Interviewer: What surface does this 75-residue minibinder cover on its target, a DUF1456 family protein?

The target sequence is: MTNNDIFRRIRYTFDLKDSTIVDIFTLAEVSVAQEQVTAWLKKDEDDAFVTMKNRELAAFLNGFISFKRGKREGPQPAPETQLNNNMVFQKLRIALNLKADDILAIFELAGFRISNHELSAFFRKPSHKNYRECKDQVLRNFLLGVQRQLRPSSNDSDSDSEA

The starting binder is: MTDEELEEEYDYAAFYLSAGLGDIVFPDVLETPEEYEEEVAERRAEAERLGPEQRAYMERLIRALQELYERRQAQ

Designer: It covers hydrophobic patches bordered by basic residues. The binder's first helix lies against target I65, R69, R72 and P77, and the following loop reaches target R93, F123 and R124. Every structure and outcome here is predicted, with no experimental check.

Interviewer: Tighter or looser binding after V29T+E39Y?

Designer: Tighter, by prediction, so this becomes the working design. Loop residue 29 eases away from target S120, while residue 39 in helix 2 still only grazes target R124. Binder D23 gains a salt bridge to that arginine, which may help, but neither mutation can be credited alone.

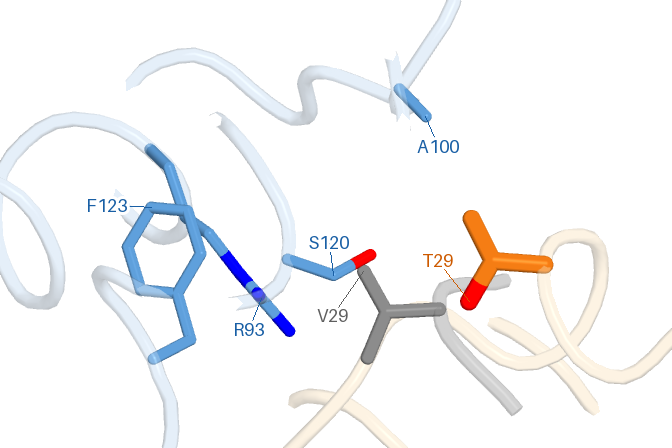
V29T beside target A100 and S120, with the old side chain gray, the new one orange and target residues blue. Each close-up shows one of several predicted models, with close polar atoms joined by dashes; the description keeps to bonds found in a majority of the models.

Interviewer: True or false: F15I+V25E binds less tightly than the working design.

Designer: True, in the model. Residue 15 in helix 1 trades target N62 for I94, and the binder shifts. In its loop, E25 forms a salt bridge with target R124 as binder D23 loses its own, so the added charge may merely replace an existing pairing.

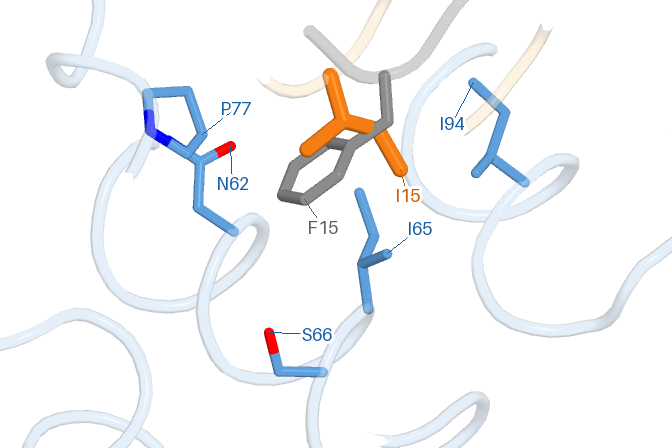
F15I among target N62, I65, P77 and I94.

Interviewer: Is binding preserved, improved or reduced following L6E+Y16R?

Designer: Greatly reduced, as predicted, with no reliable placement. In helix 1, L6 has no lasting target contact, whereas Y16 rests against target Q76 and P77. Arginine may suit this basic neighborhood poorly, though the mutations aren't separated.

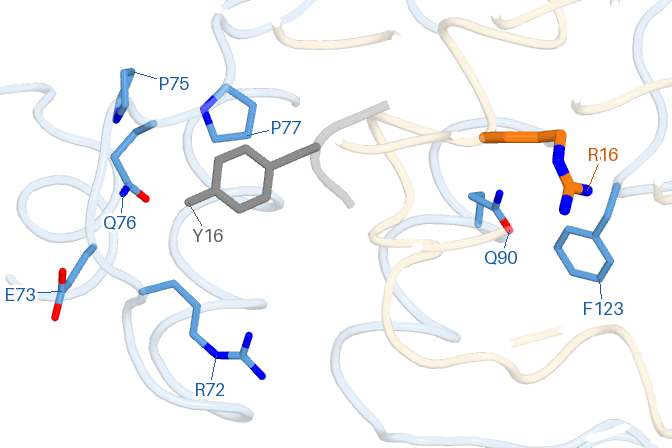
Y16R laid onto the earlier pose, near target R72, Q76 and P77.

Interviewer: Before I order D11F+F15Y, does it hurt binding?

Designer: Yes, predicted binding suffers. Binder Y15 hydrogen-bonds to the backbone of target N62, but phenylalanine at 11, a helical turn away, cannot keep aspartate's salt bridge to target R69.

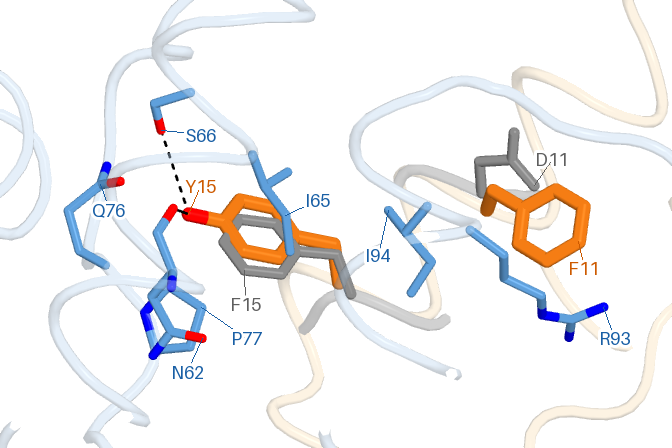
D11F+F15Y near target N62, I65 and I94.

Interviewer: Hypothetically, would E9G+Y10T make binding worse or better?

Designer: Far worse, the model suggests, and the binder's position becomes uncertain. Both original residues only brush the target, so contacts explain little. Glycine and threonine might destabilize helix 1.

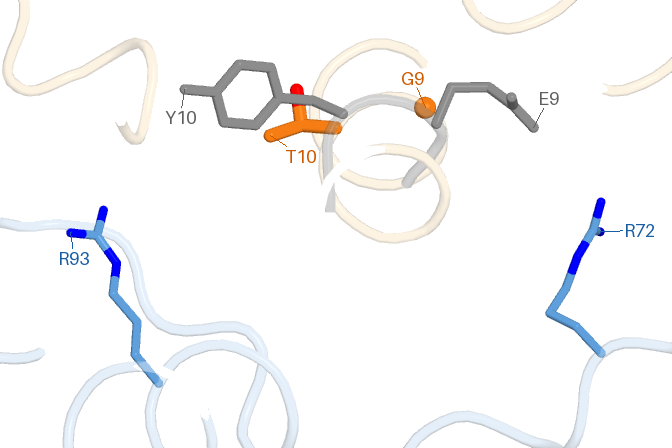
E9G+Y10T near target R72 and R93.

Interviewer: Imagine changing only E53I. How would affinity compare?

Designer: Expect lower affinity. This helix 3 position loses just a glancing contact with target P75, which doesn't explain the decline.

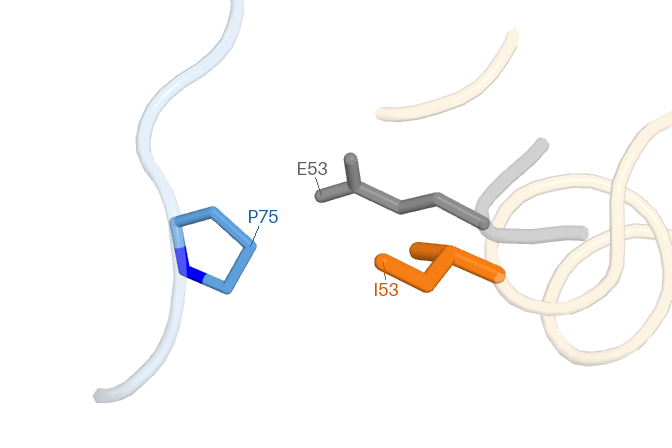
E53I with target P75.

Interviewer: Tighter or looser with F26L?

Designer: Much tighter in the prediction, and it joins the working design. Leucine occupies the same pocket as phenylalanine, against target R93, K99, A100, I103, L119 and F123. Its smaller size may let the loop settle better: binder T29 gains a hydrogen bond to target S120, and binder D11 a salt bridge to target R93.

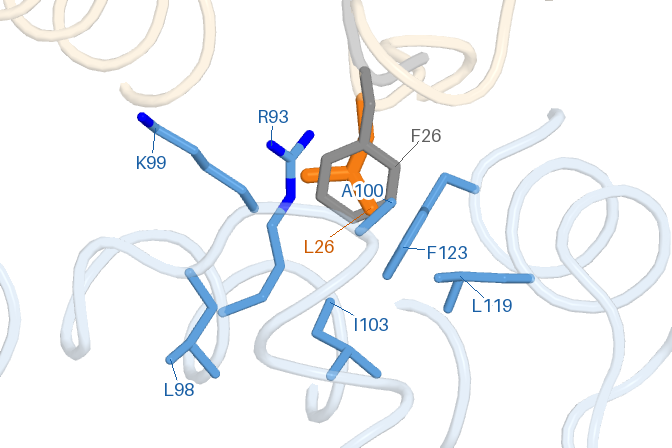
F26L among target R93, I103, L119 and F123.

Interviewer: True or false: D11Q+D23S weakens binding.

Designer: True, as modelled. Binder D11 pairs with target R69 and R93, and binder D23 with target R124. The neutral replacements lose all these salt bridges, and glutamine's hydrogen bond to the target L98 backbone apparently cannot compensate.

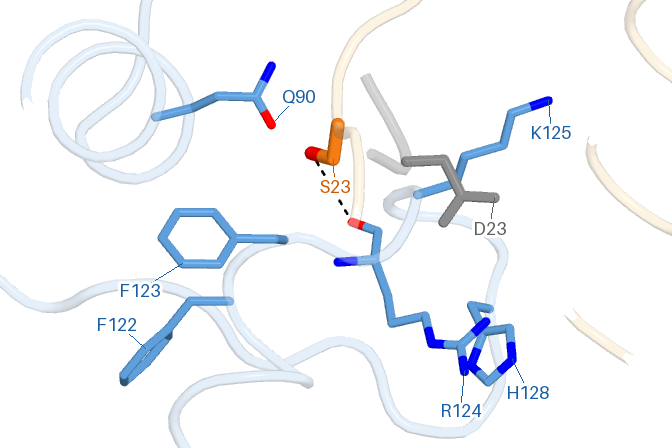
D23S near target R124 and K125.

Interviewer: Does F15Y+L26I preserve, improve or reduce binding?

Designer: It reduces predicted binding. Binder Y15 adds contact with target I94, but residue 26 no longer reaches target I103. Isoleucine branches closer to the backbone and may fit less well, though either mutation could be responsible.

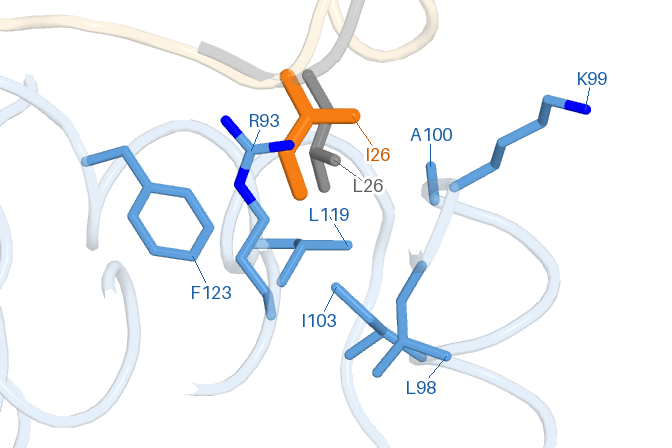
L26I among target A100, I103, L119 and F123.

Interviewer: Would ordering A19L+I24Y cost me any binding?

Designer: Yes, according to the model. In the loop, L19 gains packing against target Q90, K91 and I94, and residue 24 keeps its backbone hydrogen bonds. Binder D11 loses packing against target R69, but the contacts offer no clear explanation.

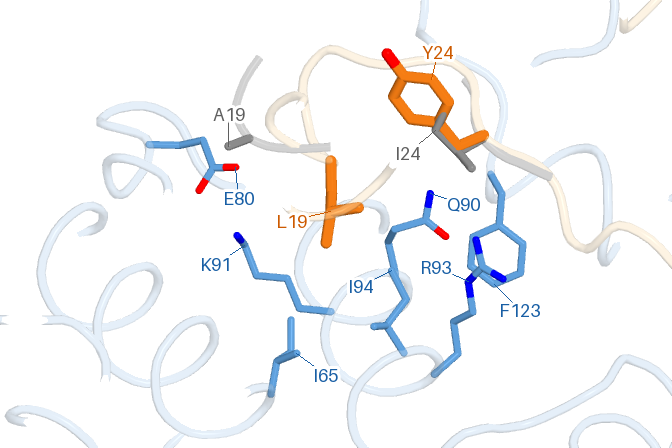
A19L+I24Y near target Q90, K91, I94 and F123.

Interviewer: Would A19M+D28W make a worse binder or a better one?

Designer: A far worse one, by prediction. Methionine reaches target N62, I65 and P77, the patch binder F15 uses. Tryptophan gives up aspartate's hydrogen bond to the target A100 backbone, possibly releasing a loop anchor.

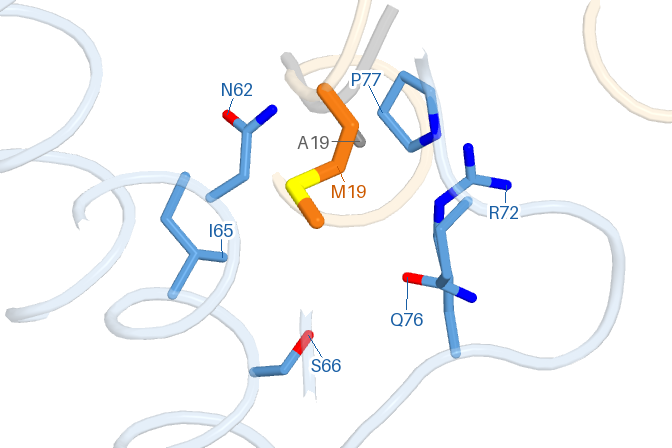
A19M near target N62, I65 and P77, with the old binder laid onto the new pose.

Interviewer: Picture a mutant with F15L alone. How does its affinity compare?

Designer: Computed affinity is lower. Leucine keeps target I65 and P77 but loses N62. With the mutation isolated, a reasonable inference is that this patch prefers the reach of the aromatic ring.

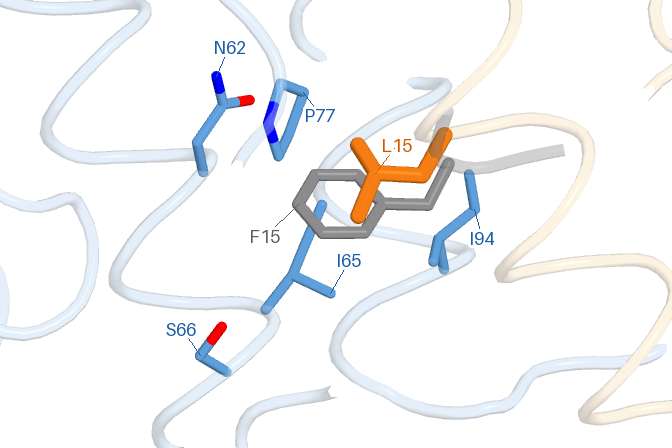
F15L beside target N62, I65 and P77.

Interviewer: Tighter or looser after F15Y+E31S?

Designer: Looser, in the model. Tyrosine keeps the ring's packing and hydrogen-bonds to the target N62 backbone. In the loop, however, the shorter serine loses glutamate's hydrogen bond to target N116.

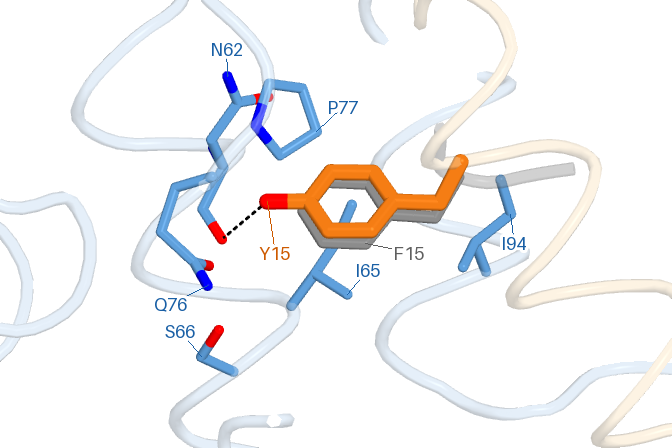
F15Y beside target N62, I65 and P77.

Interviewer: True or false: F15Y+E42Y binds less tightly.

Designer: True, and the predicted drop is large. Binder Y15 again bonds to target N62. Residue 42 in helix 2 exchanges a salt bridge to target R124 and a hydrogen bond to target H128 for contacts with target K125. Removing an acid beside this basic loop is plausibly costly.

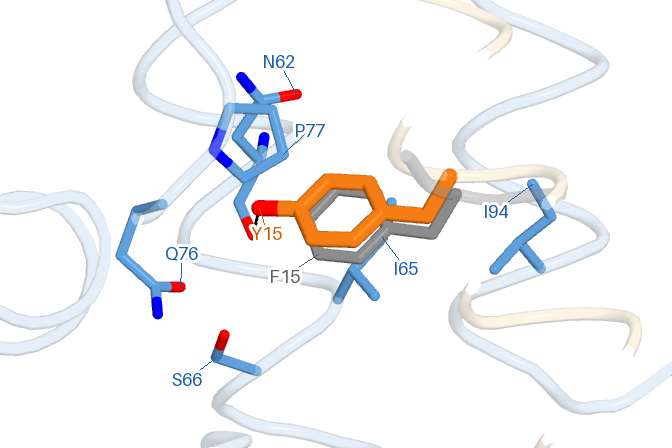
F15Y near target N62, S66 and P77.

Interviewer: Is binding preserved, improved or reduced with E7Y+D28E?

Designer: Improved, by prediction, and both enter the working design. Residue 7 in helix 1 swaps its salt bridge with target K99 for packing. The longer binder E28 also reaches that lysine while keeping the bond to the target A100 backbone. Together they may make better use of lysine's hydrocarbon stem.

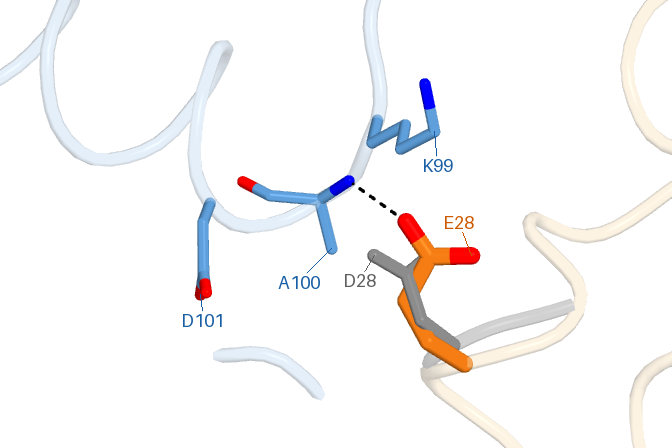
D28E beside target K99 and A100.

Interviewer: Before A14S+E31Q goes on the order sheet, does it hurt?

Designer: Yes, expected binding weakens. Serine in helix 1 adds only faint contact with target Q90 and I94. Glutamine loses the hydrogen bond to target N116, hinting that length alone is insufficient at binder position 31.

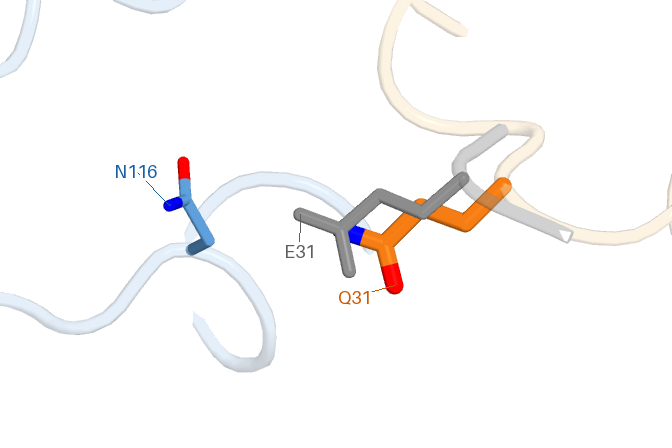
E31Q with target N116.

Interviewer: Would Y12I+F15V be worse or better?

Designer: Worse, as computed. Binder Y12 hydrogen-bonds to the backbone of target R69 and G70, whereas isoleucine retains only packing against target R72. Valine at 15 gains target I94 but loses N62, like the earlier isoleucine there.

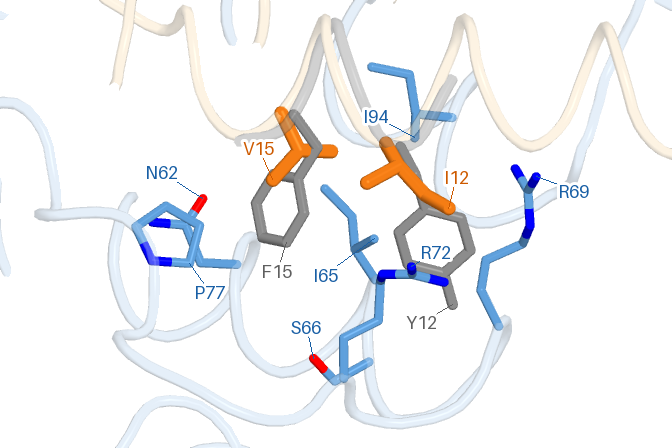
Y12I+F15V near target N62, R69, R72 and I94.

Interviewer: Which design comes out best overall?

Designer: The one carrying E7Y+F26L+D28E+V29T+E39Y. It is predicted to bind far better than the start, with a confidently modelled interface.

Its sequence is: MTDEELYEEYDYAAFYLSAGLGDIVLPETLETPEEYEEYVAERRAEAERLGPEQRAYMERLIRALQELYERRQAQ

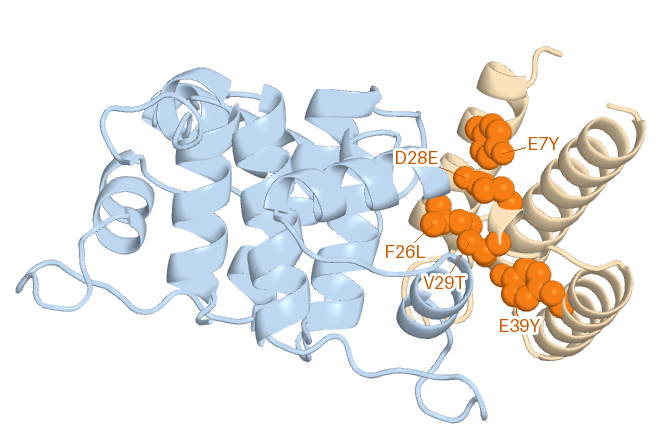
The final complex, with the target pale blue, the binder pale orange and the mutated side chains as orange spheres.

Interviewer: So what does this target want from a binder?

Designer: The predictions favor two differently shaped hydrophobic anchors: phenylalanine at binder position 15, against target N62, I65 and P77, and leucine at 26, beside target L119 and F123. Single mutations support both choices.

The rest is less certain because it comes from paired mutations. The favored design has tyrosines at 12 and 16 along the target's R69 to P77 stretch, and tyrosine at 7 with glutamate at 28 beside target K99. It keeps acids at 11, 23 and 42 facing target arginines, and glutamate at 31 for target N116.

The predictions argue against removing those acids, putting glycine into helix 1 or placing a bulky ring at 28. Every mutant with tyrosine at 15 also fares worse, though that mutation never appears alone. Added contacts by themselves are no assurance of tighter predicted binding.